# Recognition of a DUF86 protein by a helical minibinder

The target is a DUF86 domain-containing protein from Pseudomonadota: MARKVDHTLHDILEAIERVESVTSGKTLAEFEASWQLRYIVQRAIEIISEASRRIPAELQAAHPEIPWRKVMAIGNVLRHEYHGLSDKVIWGVVIDELPKLKIAIAAIASMLEK

The starting binder has 73 residues: NEEIQKLLEEAKKHDFFKDFIKELEAQPVSDDPLREVLKQFLQFQKLLDRQVEKDEEEEARRTGRGGFFFFRR

Backbone model:
């Protein structure tokens, strides 16, 4: 039986994979030089952030290595503070946080398929 | 540089971005660009913490804890 949470997890994984696809092999300097790449990445992070709010709290609690409250909050920070944030901060999210989140989301999805 | 070391120590206290901070430390960069990046990360952490607080306050209002507090004062 398909669950609504399965669609949420899929949306997050798809967004992360799109970021990986467009950033693979890129450097920070290349990211800073391409407004189009920055726009795609920022929008994907906003999608991830909003979708994460729909993950049931008990599933989030199973993965305390993820700072879920910050994941849920980052989309609004990006949307409202875009003039005050550097490209380096956004790149840091791509490098550090998306891989960790991807592992956790994939683990949740695998657990639910059993 | 003492200021940079203090900024690095402060940045490492946050679970967010730990691997990126380590990568910045390993780069042979001058102090001024590193200092600026670290300040930007710390400012971002403050903005993020404020947003988390706003979200938690909003959640309390929506789940009726504000109303529940009204009945439990």
């Amino acid at each position: 039986m398909a669950r609504k949470v399965d669609h949420t997890l899929h949306d997050i994984l798809e967004a992360i994979e799109r970021v990986e696809s467009v950033t693979s092999g890129k450097t920070l300097a290349e990211f800073e030089a391409s407004w189009q790449l920055r726009y795609i990445v920022q929008r994907a992070i906003e999608i991830i952030s909003e979708a994460s709010r729909r993950i049931p709290a008990e599933l989030q609690a199973a993965h305390p290595e993820i700072p879920w409250r910050k994941v849920m909050a980052i989309g609004n920070v990006l949307r409202h503070e875009y003039h005050g944030l550097s490209d380096k901060v956004i790149w840091g999210v791509v490098i550090d946080e998306l891989p960790k989140l991807k592992i956790a989301i994939a683990a949740i999805a695998s657990m639910l398929e059993k | 540089n003492e200021e940079i070391q203090k900024l690095l120590e402060e940045a490492k206290k946050h679970d967010f971005f730990k691997d990126f901070i380590k990568e910045l430390e390993a780069q042979p960069v001058s102090d001024d660009p590193l200092r600026e990046v670290l300040k930007q990360f710390l400012q971002f952490q403050k903005l993020l913490d404020r947003q988390v607080e706003k979200d938690e306050e909003e959640e309390a209002r929506r789940t009726g804890r504000g109303g529940f507090f009204f009945f439990r004062r």

The site is largely helical. Binder helix 3 lays F44 and L48 on a nonpolar patch formed by target A73, I74, V77, L85 and V89, and pairs acidic side chains with target R53, R69 and K70. A binder loop and the start of helix 2 cover target G92 and V93, making backbone hydrogen bonds to target D96 and E97.

All structures and binding effects here are computed, not measured. Each mutant is compared with its parent, the best design so far.

## F16I+L48F+E59D

F16I+L48F+E59D sharply lowers predicted affinity. In the parent, binder F16 and L48 both rest on target K70 and I74, while binder E59 pairs with target R69. The mutant cannot be placed reliably, so crowding by the larger F48 is only a conjecture.

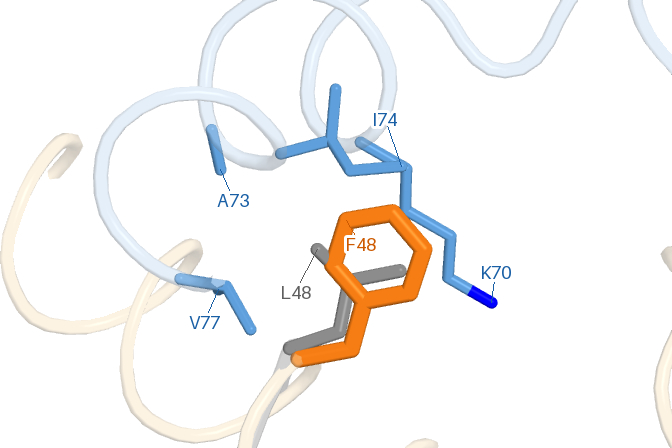
L48F beside target K70, A73, I74 and V77, with the old side chain gray, the new orange and the target blue. Throughout, dashed lines are the polar contacts of just the one model drawn; the text goes by what most predictions agree on, which may be fewer bonds.

## F17L+F20Y+V52I

Following F17L+F20Y+V52I, predicted affinity increases over the parent. Binder L17 keeps the contacts with target G92 and V93 and adds packing against E97. Binder Y20 hydrogen-bonds to the target K88 backbone, presumably through its new hydroxyl, while I52 stays on target R69 and K70. All three changes are carried forward.

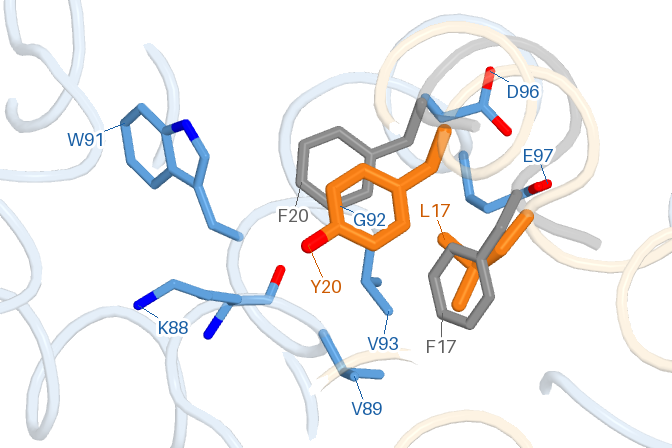
F17L and F20Y near target K88, G92, V93 and E97.

## F16M+V37T+Q40E

With F16M+V37T+Q40E, the binder is predicted to grip better. Its flexible M16 trades target I74 and V93 for V71, and neighboring H14 and D15 gain contacts with target K70, suggesting a resettled loop. Binder T37 only grazes target K88, and E40 preserves the hydrogen bond to target S86. This mutant becomes the parent.

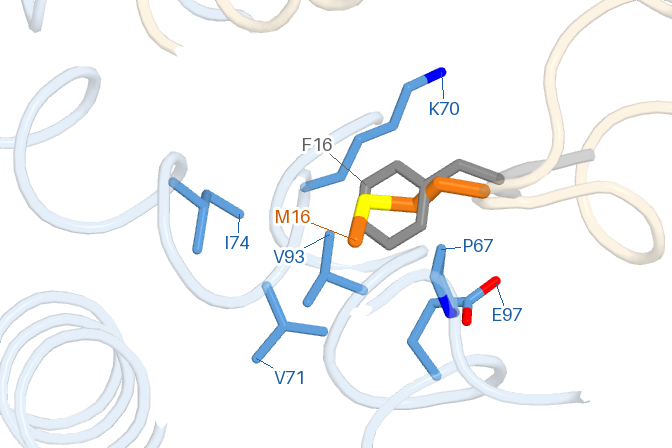
F16M among target P67, K70, V71 and E97.

## M16I+Q43L+L47M

Between the parent and M16I+Q43L+L47M, the better predicted binder is the parent, by far. Binder I16 loses target V71 and E97, perhaps because a branched side chain cannot follow methionine's path. Binder L43 gives up a marginal contact with target G84, while M47 keeps leucine's partners.

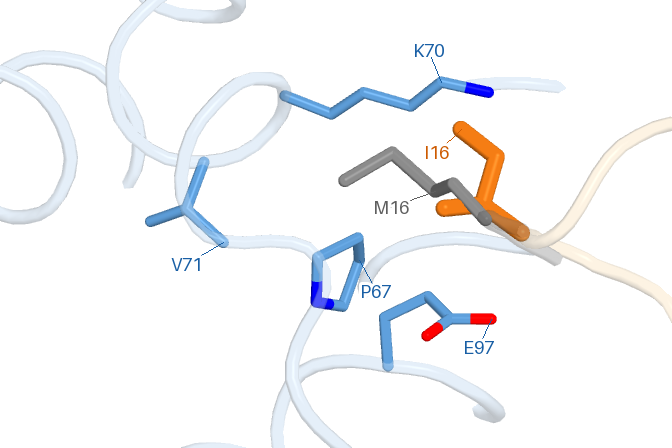
M16I beside target P67, K70, V71 and E97.

## M16L+L17H+L47R

Set against the parent, M16L+L17H+L47R is predicted to bind much worse. Binder L16 loses target V71. Binder H17 exchanges some packing for hydrogen bonds to the target backbone, and R47 leaves target V77 and L85 while forming a salt bridge with E81. The new polar bonds may not repay the cost of shedding water.

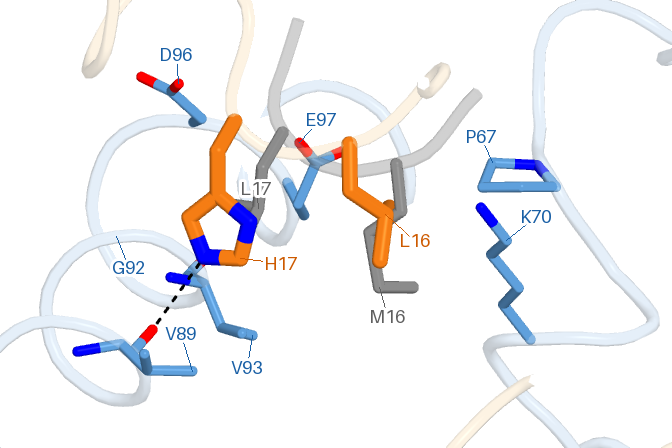
L17H and M16L near target P67, K70, V89 and V93.

## E23D+F44Q+L47F

For E23D+F44Q+L47F, the prediction is reduced binding. Binder Q44 hydrogen-bonds to target S86 but loses I74, and binder E40 lets go of that serine. Binder F47 shifts to target G84, and D23 has no lasting partner. Poorer coverage of the nonpolar patch is a plausible cause.

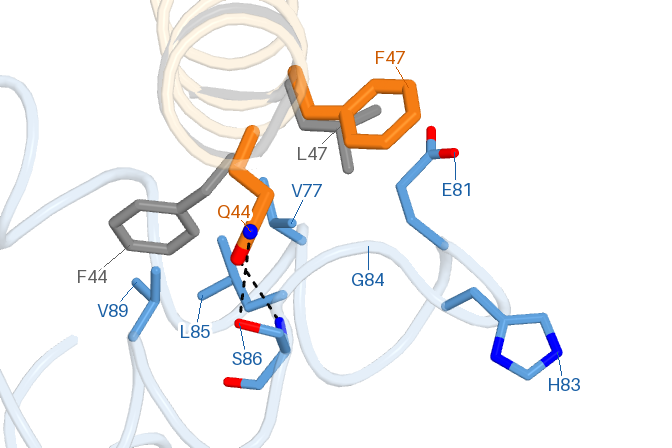
F44Q and L47F near target V77, G84, L85 and S86.

## M16F+L17F+D49E

M16F+L17F+D49E greatly lowers modelled affinity. The restored phenylalanines reach target I74 and V89, but binder H14 and D15 lose contacts with target K70, as does the lengthened E49. Two rings may displace the loop despite their added packing.

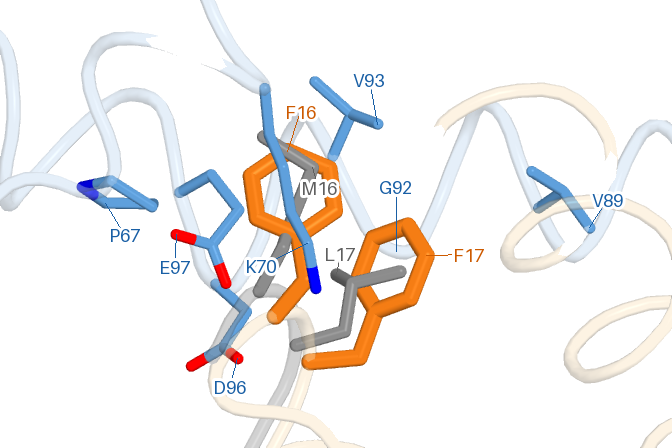
L17F and M16F beside target P67, K70, V89 and E97.

## L17F+F41L+I52V

After L17F+F41L+I52V, computed affinity decreases. Binder F17 adds a backbone hydrogen bond to target D96, L41 settles on target V89, and V52 keeps isoleucine's partners. However, the binder loop loses contacts with target P67 and K70, which may outweigh these gains.

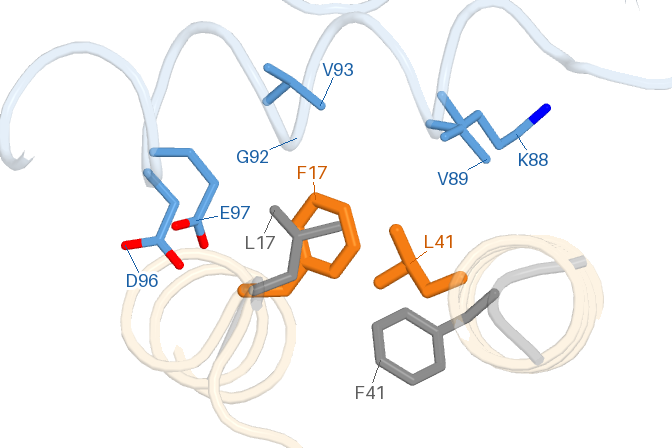
L17F and F41L near target V89, G92, V93 and D96.

## L17F+F41L+K46N+I52V

With L17F+F41L+K46N+I52V, the expected grip is weaker than the parent's. The additional change, K46N, involves no stable target contact before or after. Binder H14 again loses target K70, and M16 slips from target P67 and V71, pointing to a similar disturbance of the loop.

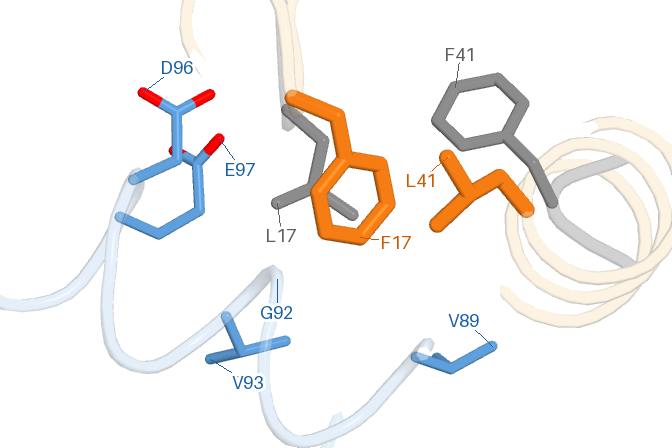
L17F and F41L beside target V89, V93, D96 and E97.

## T37V+Q45N+L47Y+E56Q

Of the parent and T37V+Q45N+L47Y+E56Q, the parent is predicted to bind far better. Binder Q56 forfeits a salt bridge to target R69, although binder E59 takes it over. Binder V37 packs against target K88, N45 still bonds to target K70, and Y47 adds target G84. These contacts do not explain so large a loss.

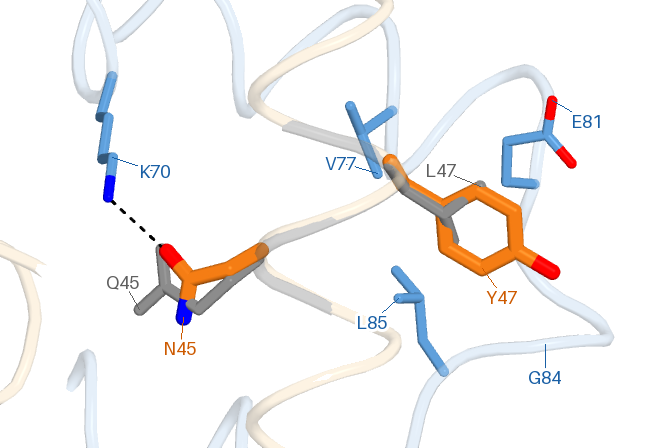
L47Y and Q45N near target K70, V77, E81 and G84.

## L17F+E40Q+F41I+I52V

Compared with the parent, L17F+E40Q+F41I+I52V is judged worse in predicted binding. Binder Q40, I41 and V52 retain their predecessors' contacts. As F17 gains a backbone bond to target D96, binder M16 again leaves target P67 and V71, casting suspicion on the ring without isolating it.

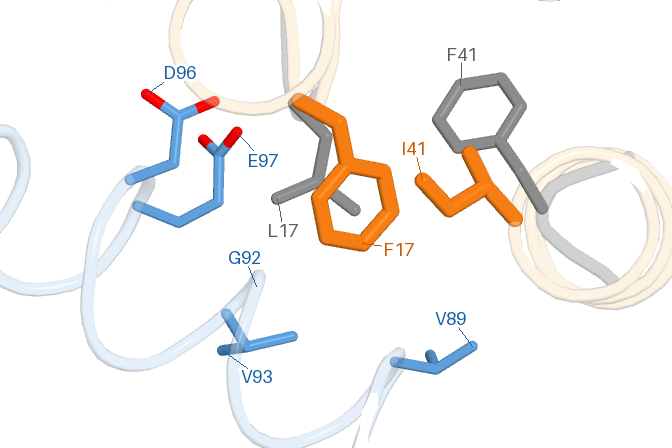
L17F and F41I beside target V89, G92, V93 and D96.

## L17F+L47F+D55E

The prediction for L17F+L47F+D55E is greatly reduced binding. Binder F47 keeps leucine's partners, and E55 holds target R53 while adding A73 and N76. The damage seems to lie in the loop, where F17 loses target E97 and D15 loses its salt bridge to target K70.

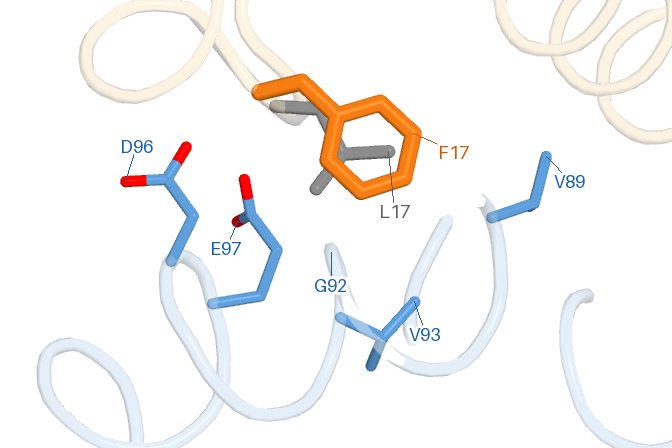
L17F near target V89, G92, V93 and E97.

## H14Y+L17F+Q51Y

H14Y+L17F+Q51Y lowers expected affinity. Binder Y51 leaves target A73, reaches H80 and hydrogen-bonds to E81. Yet binder Y14 and F17 make no lasting contact, and D15 releases target P67 and K70. The helix's longer reach apparently cannot offset a loosened loop.

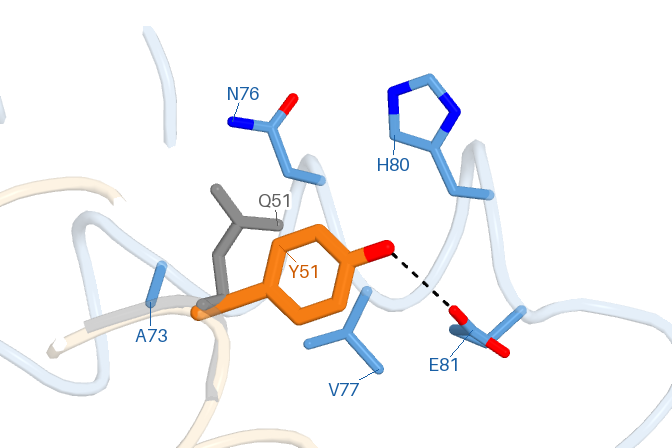
Q51Y among target A73, N76, V77, H80 and E81.

## D15P+E23M+E40Q+L47K

Following D15P+E23M+E40Q+L47K, predicted affinity falls below the parent's. Binder M23 finds target I95, and Q40 still bonds to target S86. Proline, however, removes the loop's salt bridge to target K70 and restricts the backbone, while binder K47 loses target L85. Either could account for the decline.

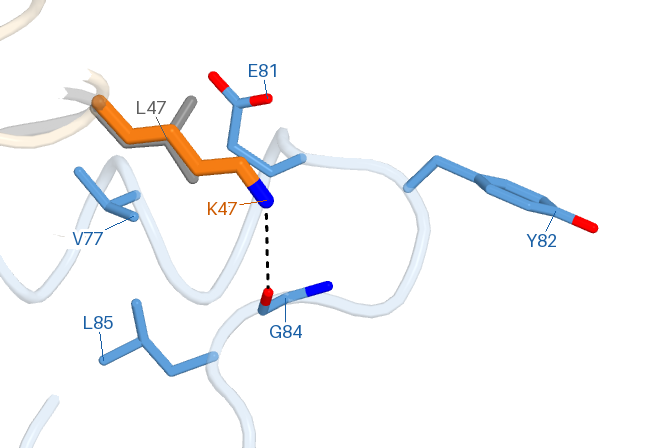
L47K beside target V77, E81 and L85.

## E23L+P28G+F41I

With E23L+P28G+F41I, the modelled grip improves. Binder L23 removes a negative charge near target D96, plausibly easing repulsion, and binder K18 and D19 gain backbone hydrogen bonds to that aspartate. Binder G28 has no stable target contact, and I41 only brushes target V89. This mutant is the new parent.

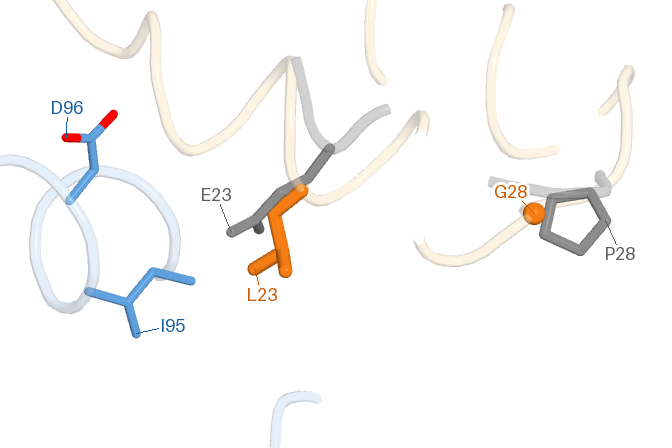
E23L and P28G, shown with target I95 and D96.

## L17F+D19N+Y20F

Between the parent and L17F+D19N+Y20F, the stronger predicted binder is the parent. Binder N19 replaces repulsion from target D96 with a hydrogen bond but sacrifices a salt bridge to target K100. Binder F17 adds target V89, whereas F20, lacking the hydroxyl, loses its bond to the target K88 backbone, a likely cost.

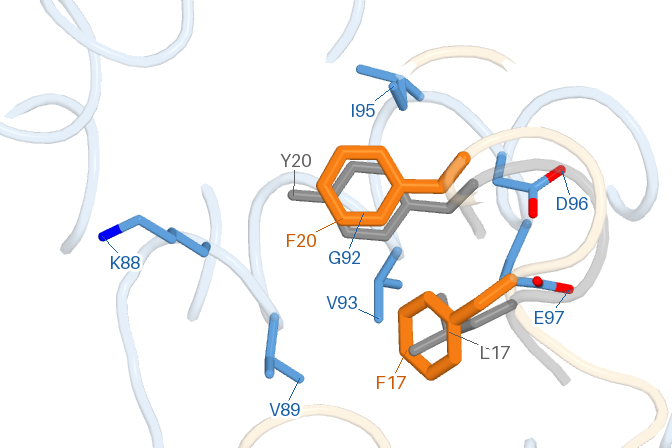
Y20F and L17F near target K88, G92, I95 and D96.

## A11L+D19N+Q45I+G66S

Assessed against the parent, A11L+D19N+Q45I+G66S is predicted to bind better. Binder N19 again hydrogen-bonds to target D96, now with L17 and Y20 intact. Binder I45 surrenders a hydrogen bond to target K70, which gains a salt bridge from binder D49. Binder L11 and S66 lack steady target contacts, though indirect effects are possible. All four changes are kept.

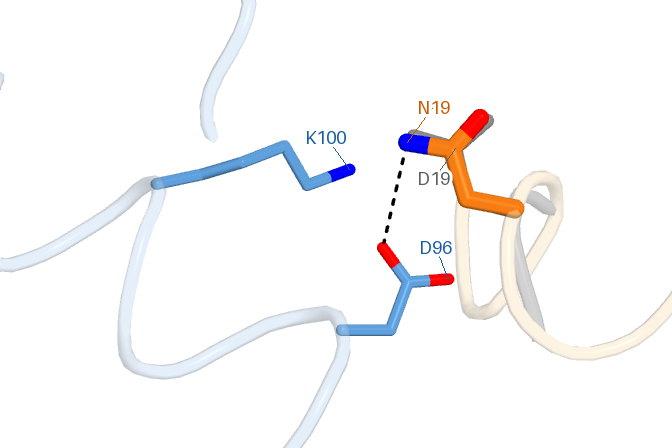
D19N beside target D96 and K100.

## L23A+L47A+D49S

For L23A+L47A+D49S, the computed result is reduced binding. Binder A23 no longer reaches target I95, A47 only skims target V77 and E81, and S49 loses the salt bridge to target K70. Each shortening removes some contact, so the cost may be shared.

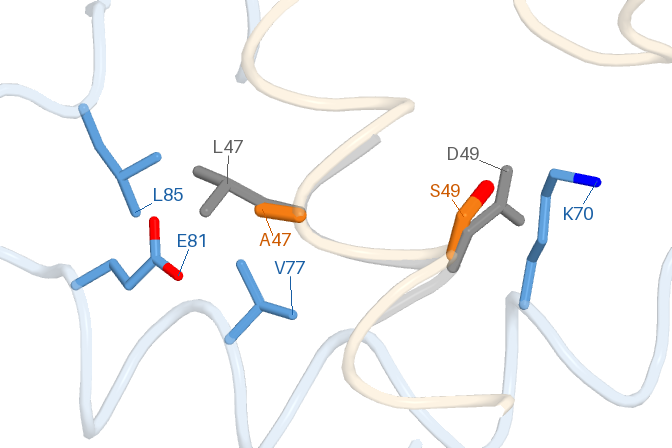
L47A and D49S near target K70, V77 and E81.

## What the target asks of a binder

The best design is the A11L+D19N+Q45I+G66S mutant, which inherits F17L+F20Y+V52I, F16M+V37T+Q40E and E23L+P28G+F41I. Its interface is confidently modelled, and its predicted binding far exceeds that of the starting design.

Its sequence is: NEEIQKLLEELKKHDMLKNYIKLLEAQGVSDDPLRETLKEILQFIKLLDRQIEKDEEEEARRTGRSGFFFFRR

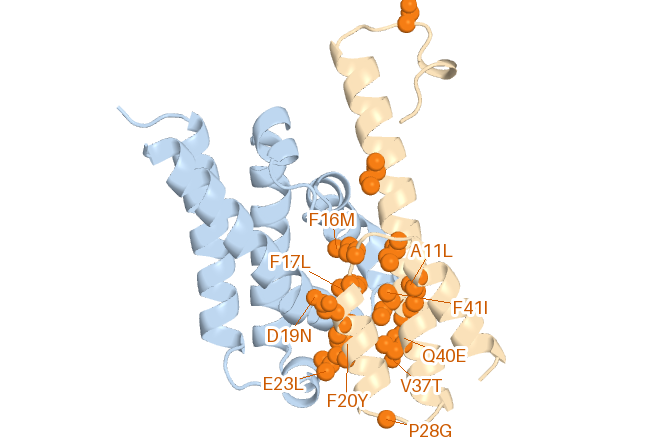
The final complex, with the target pale blue, the binder pale orange and side chains that differ from the start as orange spheres.

Because changes come in groups, preferences at single positions remain inferences. In the binder loop, the predictions favor acidic D15 beside target K70, flexible M16, and aliphatic L17 over target G92 and V93. Near target D96, they favor backbone hydrogen bonds and neutral side chains at binder positions 19 and 23, with Y20 bonding to the target K88 backbone.

On binder helix 3, the favored design covers the nonpolar patch with F44 and L48, flanked by L47, Q51 and I52. Its E40 hydrogen-bonds to target S86, and its acidic D49, D55 and E56 meet target K70, R53 and R69, respectively.

The predictions disfavor combinations that return a ring to binder position 17, replace M16 or L47, or make position 44 polar. New contacts elsewhere seldom appear to compensate for loosening the loop from target P67 and K70.